# A nanobody against a Rhodobacterales thioredoxin family protein

Our target was a thioredoxin family protein from Rhodobacterales.

Target sequence: MIKLLAFLFAVAVPTTASADLYLLMAEEDGCIWCERWNDEIAHIYPKTAEGRVAPLQRYDLHGETPDVVFERRVHFTPTFILVDDGRELGRIEGYPGEDFFWGLLSLMFDRANVSLDQKG

Starting nanobody, numbered sequentially along the chain: EVQLVESGGGVVQPGGSLRLSCAASGFTFSSSIMEWVRQAPGKGPEWVSSIVGKRGATLYADSVKGRFTISRDNSKNTLYLQMNSLRPEDTALYYCARGAPFFSSGPNGERDYSSQGTLVTVSS

Computed backbone of the complex, before any changes:
Amino acid sequence: MIKLLAFLFAVAVPTTASADLYLLMAEEDGCIWCERWNDEIAHIYPKTAEGRVAPLQRYDLHGETPDVVFERRVHFTPTFILVDDGRELGRIEGYPGEDFFWGLLSLMFDRANVSLDQKG
Amino acid sequence: EVQLVESGGGVVQPGGSLRLSCAASGFTFSSSIMEWVRQAPGKGPEWVSSIVGKRGATLYADSVKGRFTISRDNSKNTLYLQMNSLRPEDTALYYCARGAPFFSSGPNGERDYSSQGTLVTVSS
Repeated sequence: MIKLLAFLFAVAVPTTASADLYLLMAEEDGCIWCERWNDEIAHIYPKTAEGRVAPLQRYDLHGETPDVVFERRVHFTPTFILVDDGRELGRIEGYPGEDFFWGLLSLMFDRANVSLDQKG
Repeated sequence: EVQLVESGGGVVQPGGSLRLSCAASGFTFSSSIMEWVRQAPGKGPEWVSSIVGKRGATLYADSVKGRFTISRDNSKNTLYLQMNSLRPEDTALYYCARGAPFFSSGPNGERDYSSQGTLVTVSS
């Protein structure tokens, strides 16, 4: 009597679908507007409601591309992509200065139905 | 259906003023990115100004900063551009646009709807 060992590859699917809502920043060396965002926003972003709800992650545009389903090619730095469960919900291409960036970010969250009242 | 209908163009002397209006319908105006874009004769489109969000954050092209003011009246679904200290190089077809939902606005932004445009001529 042969006991069929179902060889379960438990693909540990990263069900890590732990609702990973985050803000993805495409950057590159020599990007002046990336440097300006880093100087003006990066230090305060994690302290904001936006930053708590969608923590920042970064990648080099010319390096390994993250496992994200983008709505269109990313070819612009800085580009900020709101990502949930590996899917793009919206993006901001470029850094237009502080006040307008916060306005765009708020709009992107609203369109994606992201509540800033979320508890982390 | 989305509609954007602009008005207020005309002929004005250098140093003069005009106010453009853009009536919007068919979408939630108050939570949209709204923009003014112009196209001078023989040139490509040039972004002029944007307004976004409930707090009304604004952005201007360097060429118009300090002279132009974008605003909106959400109770009337109307976007405005107040143009002061007009110069001959401001002569263009001006149109209003809605920023695309998945893209930023400003010089590098995309627009998913545009009006037909109103001609502004700055000439003596």

Every structure and outcome here came from computation, and none was measured in an experiment.

## The binder's CDR3 loop and nearby surface

We began with F102P, at a binder phenylalanine that only grazed target Arg91 and Arg111. Judged against the parent, meaning the best design so far, the variant's predicted hold was far looser. No reliable pose emerged. Proline restricts the backbone, which this loop may not have tolerated in the starting sequence.

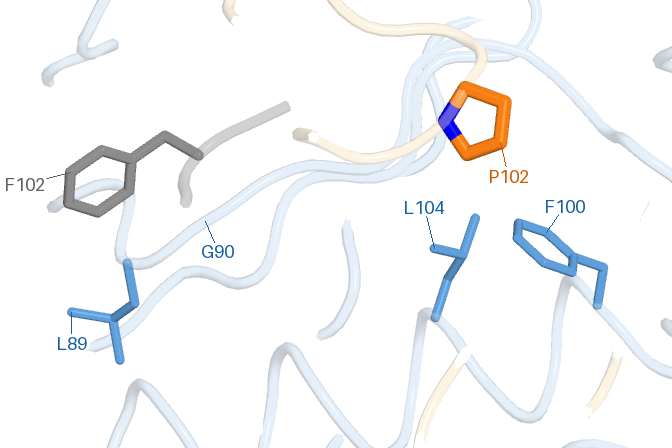
F102P laid onto the parent's pose, with the old side chain gray, the new one orange, and target Leu89, Gly90, Phe100 and Leu104 blue. Each close-up shows one of several predicted models, with close polar atoms joined by dashes; only those that persist from model to model count as bonds in the text.

Round two tried S50L/F102E/F103D. Binder Ser50 had rested on target Phe100, while binder Phe103 leaned on target Arg91 and Phe102 brushed it. The modelled interface bound far worse, with no convincing placement. Trading two aromatic rings for carboxylates may have made the loop costly to bury, although the leucine could also have been responsible.

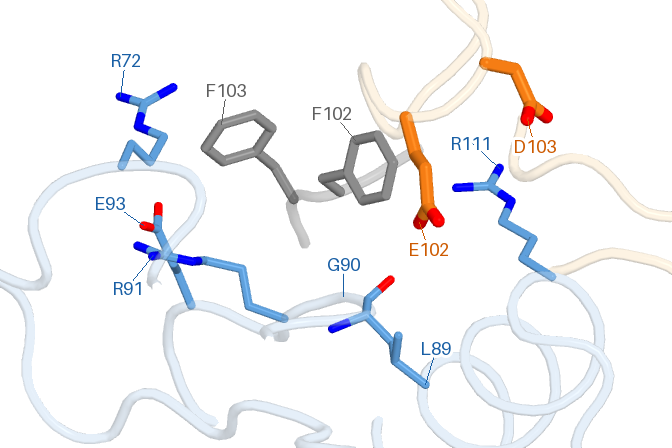
F103D and F102E on the parent's pose, with target Arg72, Arg91, Glu93 and Arg111.

Next came V52T/S104I/E110Y. Binder Val52 had nestled among the target's helical Phe100, Gly103, Leu104 and Leu107. Binder Ser104 had skimmed target Glu93, and binder Glu110 had formed a salt bridge with target Arg72. The combination was a large predicted loss for binding. Its pose was uncertain, but a hydroxyl in a greasy patch and a missing charge pair were both plausible costs.

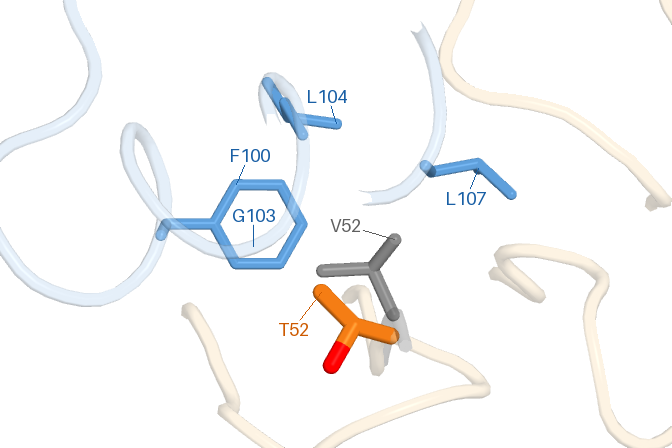
V52T on the parent's pose, among target Phe100, Gly103, Leu104 and Leu107.

## Along the target's helix

Round four made S31R/S104A, still on the starting design. These binder serines had lightly touched target Leu107 and Glu93, respectively. The computed effect was favorable for binding, and the variant became the parent. Binder Arg31 lay against target Asp110, formed a salt bridge with it and hydrogen-bonded to its backbone, with a further backbone hydrogen bond to target Arg111. Binder Ala104 still hardly reached Glu93, so the contacts pointed toward the arginine, though this round could not separate the changes.

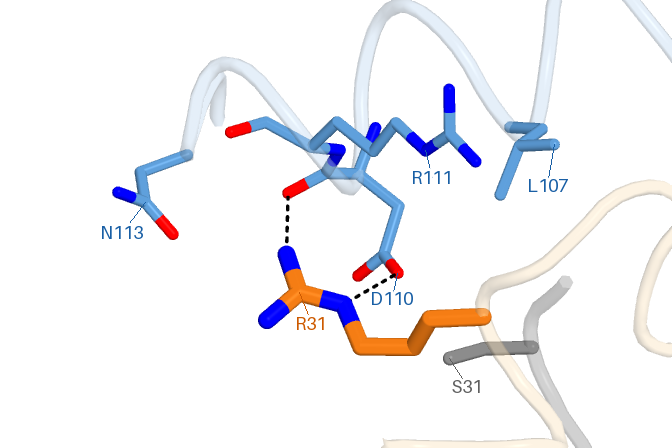
S31R with target Leu107, Asp110, Arg111 and Asn113.

R31S then took that arginine away from target Asp110 while keeping binder Ala104. Against the parent, the predicted hold was looser. Binder Ser31 retained only the backbone hydrogen bond to target Arg111, and binder Pro101 lost its own bond to that residue. Here we had the arginine's contribution in isolation, and serine was probably too short to engage the aspartate.

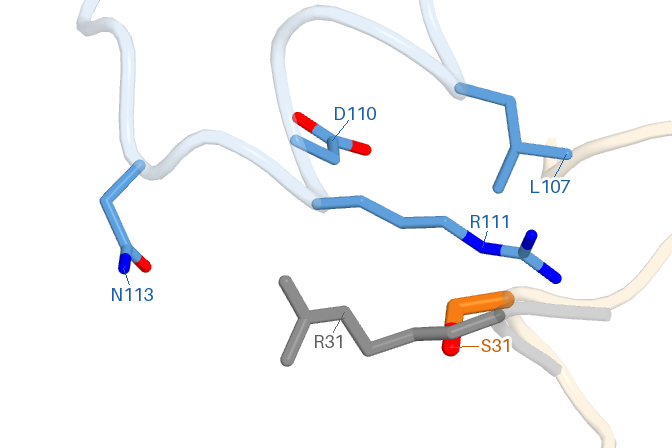
R31S with target Leu107, Asp110, Arg111 and Asn113.

Round six combined V52I/F102P, at the binder valine on the target's helix and the phenylalanine now resting on target Arg91. This interface was predicted to bind far worse, and it had no dependable pose. Isoleucine might have crowded the helix, or proline might again have strained the loop.

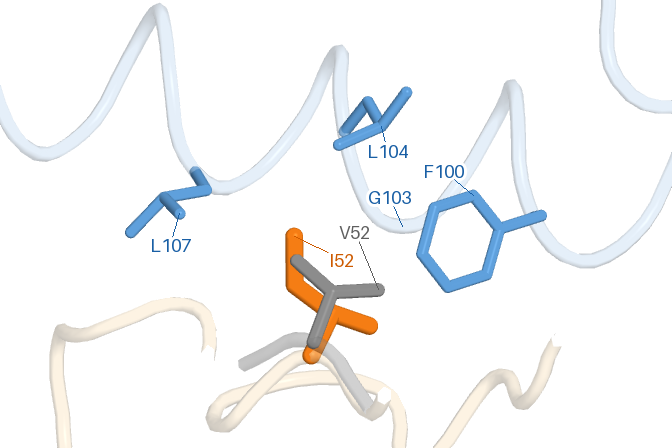
V52I on the parent's pose, among target Phe100, Gly103, Leu104 and Leu107.

R31E replaced the binder arginine paired with target Asp110. It was a large computed loss for binding. No trustworthy pose remained, but we could infer that a glutamate facing an aspartate had turned attraction into repulsion.

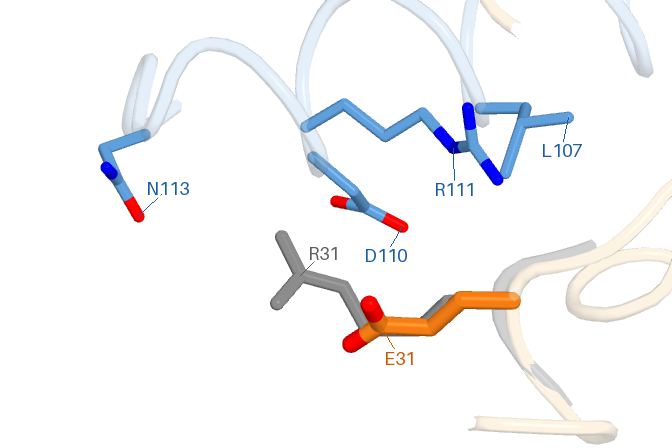
R31E with target Leu107, Asp110, Arg111 and Asn113.

Round eight made S50N, at the binder serine against target Phe100. The predicted effect was strongly unfavorable, and the binder could not be placed with confidence. Perhaps the space beside that ring was too tight for a larger, polar amide.

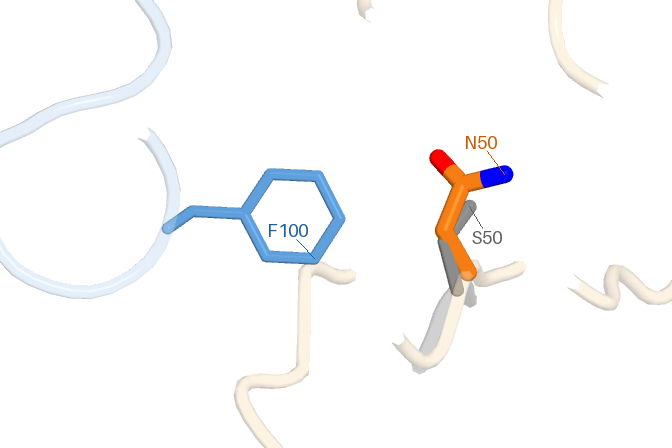
S50N beside target Phe100.

Then came R55F, at a binder arginine that only skirted target Glu50, Trp102 and Ser106. Compared with the parent, the modelled hold was far looser, with no settled pose. Such faint contacts did not explain so large an effect.

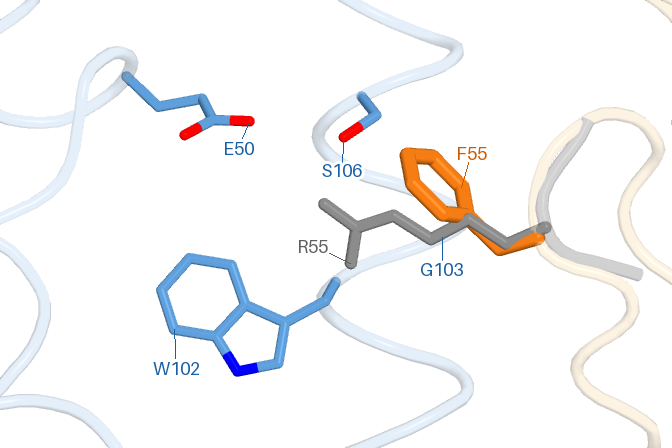
R55F with target Glu50, Trp102, Gly103 and Ser106.

## Between the target's helix and strand

Round ten applied I33L/F102P/A104S to the S31R/S104A parent. Binder Ile33 had lain against target Leu104 and Leu107, binder Phe102 against target Arg91, and binder Ala104 just within reach of target Glu93. The interface was predicted to bind better, and all three changes were carried forward.

Binder Leu33 now met target Phe100 and Leu104. Binder Pro102 fitted against target Arg72, Arg91 and Glu93, and the restored serine hydrogen-bonded to the Glu93 backbone. Elsewhere, binder Ala57 gained contact with target Asp99, binder Val52 left target Leu107, and binder Arg31 lost its hydrogen bonds involving backbone atoms.

You may remember that proline from rounds one and six. This variant differed from the first only in having Arg31 and Leu33, so the value of Pro102 probably depended on how the rest of the binder sat.

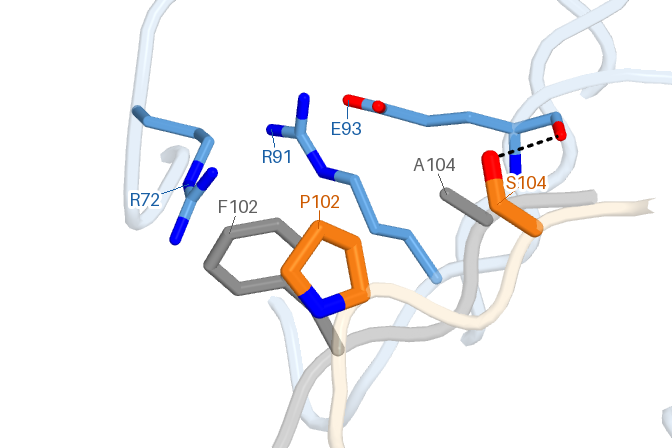
F102P and A104S with target Arg72, Arg91 and Glu93.

L33I/V52T/E110Y followed. Binder Leu33 and Val52 had shared target Phe100 and Leu104, and binder Glu110 had paired with target Arg72. The set was a large predicted loss for binding and gave no reliable pose. As in round three, a more polar core or the removed salt bridge could have been to blame, now alongside the return to isoleucine.

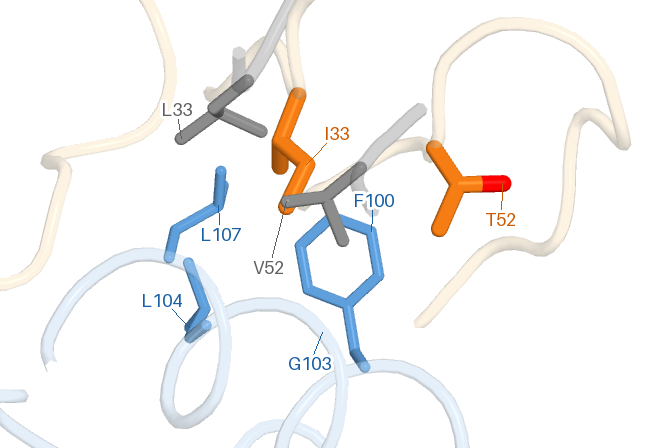
L33I and V52T with target Phe100, Gly103, Leu104 and Leu107.

Round twelve tried A57R/R98W. Binder Ala57 had touched target Asp99 and Phe100, while binder Arg98 sat near the like charge of target Arg111. The computed effect was strongly unfavorable, with no clear placement. Both changes looked reasonable by charge alone, so bulk or disturbed loop support may have outweighed the electrostatics.

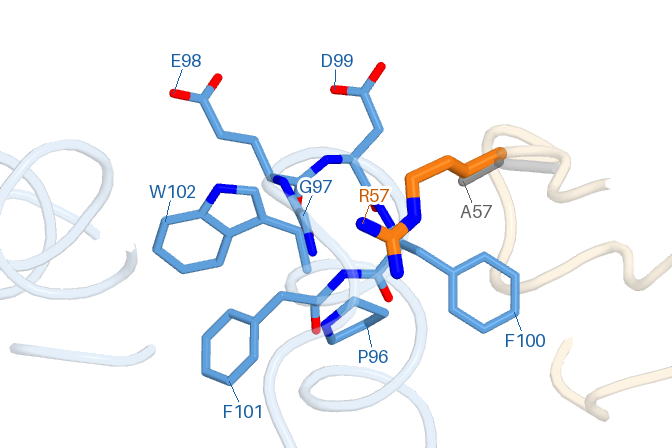
A57R on the parent's pose, with target Glu98, Asp99, Phe100 and Trp102.

R31N changed the binder arginine that still lay against target Asp110 in a salt bridge. Judged against the parent, the predicted hold was firmer, and the change was kept. Binder Asn31 made a hydrogen bond to that aspartate, so a positive charge was apparently unnecessary. A compact donor may have reached the same partner while giving up less flexibility than arginine did.

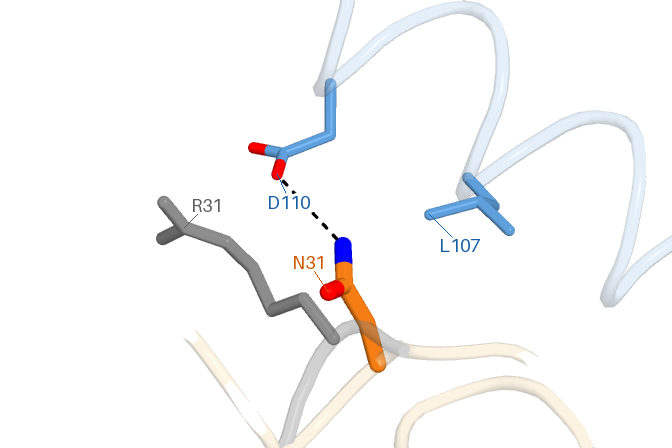
R31N with target Leu107 and Asp110.

## Across the rim and core

Round fourteen made N31K/A57W/P102G. Binder Asn31 had bonded to target Asp110, binder Ala57 had touched target Asp99 and Phe100, and binder Pro102 had met target Arg72, Arg91 and Glu93. The modelled interface bound far worse.

Yet new contacts appeared. Binder Lys31 formed a salt bridge with target Asp110, binder Trp57 reached target Asp99, Trp102 and Gly103, and binder Gly102 bonded to the backbone of target Glu93. Meanwhile, binder Val52 left target Leu104, and binder Phe103 lost the backbone hydrogen bonds it had by then formed with target Arg91 and Glu93. Those central interactions were probably worth more than the additions.

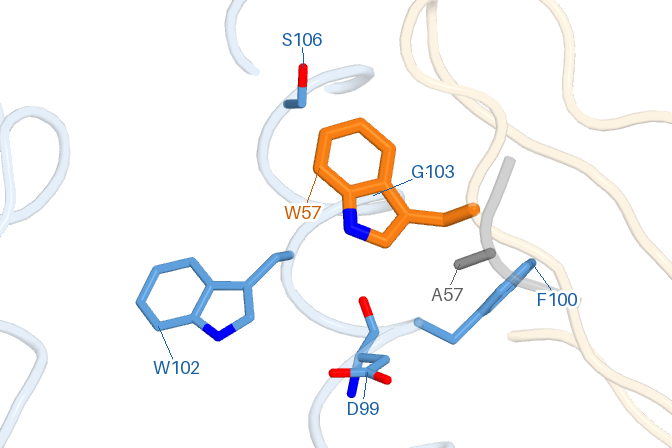
A57W with target Asp99, Phe100, Trp102 and Gly103.

Next was N31D/L33I/F103Y. Binder Asn31 had engaged target Asp110, and binder Leu33 target Phe100 and Leu104. Binder Phe103, besides pairing with the strand, had tucked against target Leu107, Met108 and Arg111. This was a large predicted loss for binding, without a credible pose. Repulsion between aspartates would have echoed R31E, and burying a tyrosine hydroxyl could also have been costly, but no change was isolated.

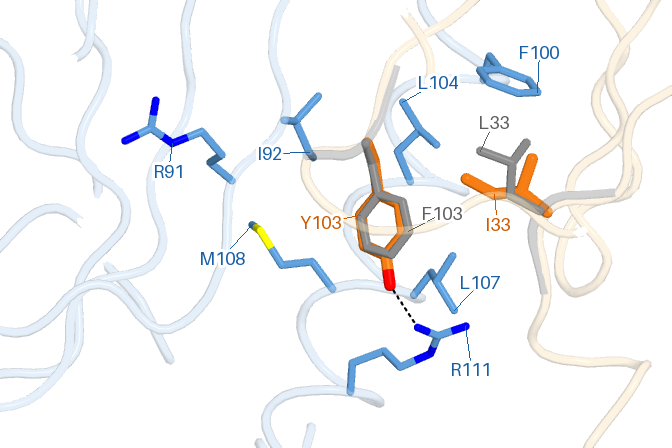
F103Y and L33I with target Arg91, Phe100, Leu104, Leu107, Met108 and Arg111.

Round sixteen tried P101W/G109D. Binder Pro101 had rested on target Arg111, while binder Gly109 had no lasting target contact. The computed effect was strongly unfavorable. Binder Trp101 reached target Met108 and Arg111, and binder Asp109 found no steady partner. The pose shifted, separating binder Pro102, Phe103 and Ser105 from target Arg72, Met108 and Phe100, respectively. Either the bulky ring or the loss of a flexible glycine may have displaced the loop.

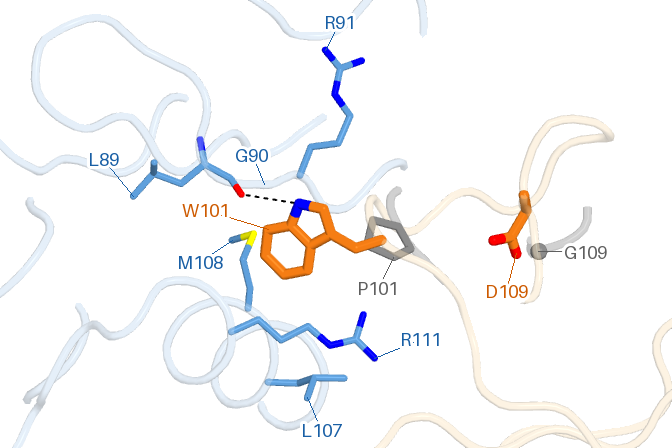
P101W and G109D with target Arg91, Leu107, Met108 and Arg111.

S50W/A57Y changed two binder residues lying against target Phe100, with Ala57 also touching target Asp99. Against the parent, the predicted hold was far looser. No dependable pose emerged, plausibly because the aromatic rings overfilled spaces suited to small side chains.

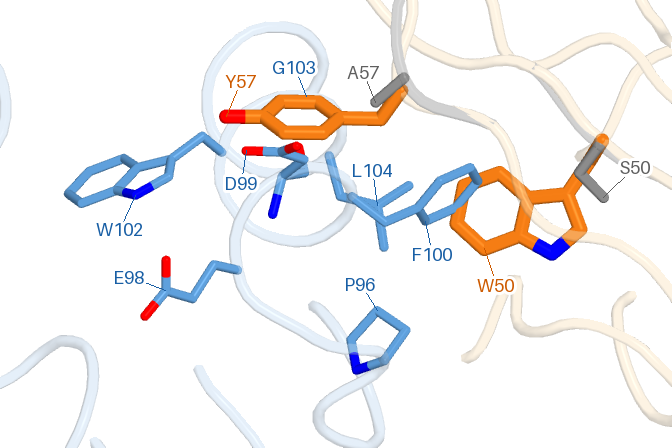
A57Y and S50W on the parent's pose, with target Pro96, Asp99, Phe100 and Trp102.

## The whole interface

The best design was the one from round thirteen. It differed from the start by S31N/I33L/F102P and ranked far above it, with a confidently predicted interface.

Final nanobody: EVQLVESGGGVVQPGGSLRLSCAASGFTFSNSLMEWVRQAPGKGPEWVSSIVGKRGATLYADSVKGRFTISRDNSKNTLYLQMNSLRPEDTALYYCARGAPPFSSGPNGERDYSSQGTLVTVSS

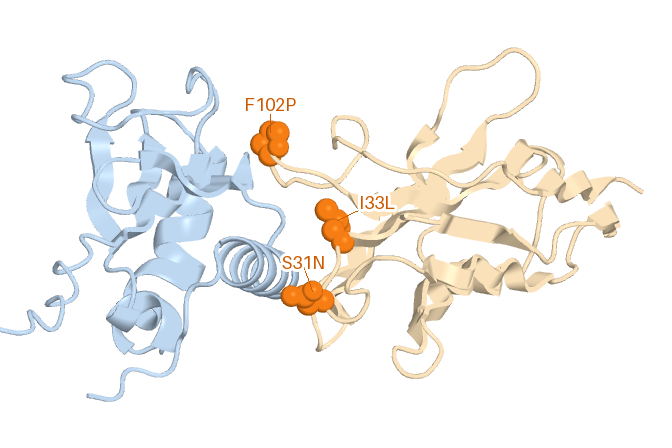
The whole final complex, with the target pale blue, the binder pale orange and the side chains that differ from the start as orange spheres.

So what did this target want? The predictions favored a snug, largely nonpolar fit around target Phe100 and Leu104. On the binder, that meant aliphatic Leu33, Val52 and Leu59, with small side chains at Ser50, Ala57 and Ser105.

In the binder's CDR3 loop, they favored Pro101 against target Arg111 and, in the company of Leu33, Pro102 along the target's strand. Binder Phe103 paired its backbone with target Arg91 and Glu93 and offered a nonpolar ring to target Leu107 and Met108. At the edges, they favored a hydrogen-bond donor at binder position 31, preferably asparagine, for target Asp110, and an acidic binder Glu110 for target Arg72.

The predictions argued against an acid at binder position 31, a larger residue at 50 and phenylalanine in place of Arg55. More tentatively, because those changes came in groups, they also disfavored bulk at binder positions 57 and 101, added polarity at 52 and 103, and giving up the charge of Glu110.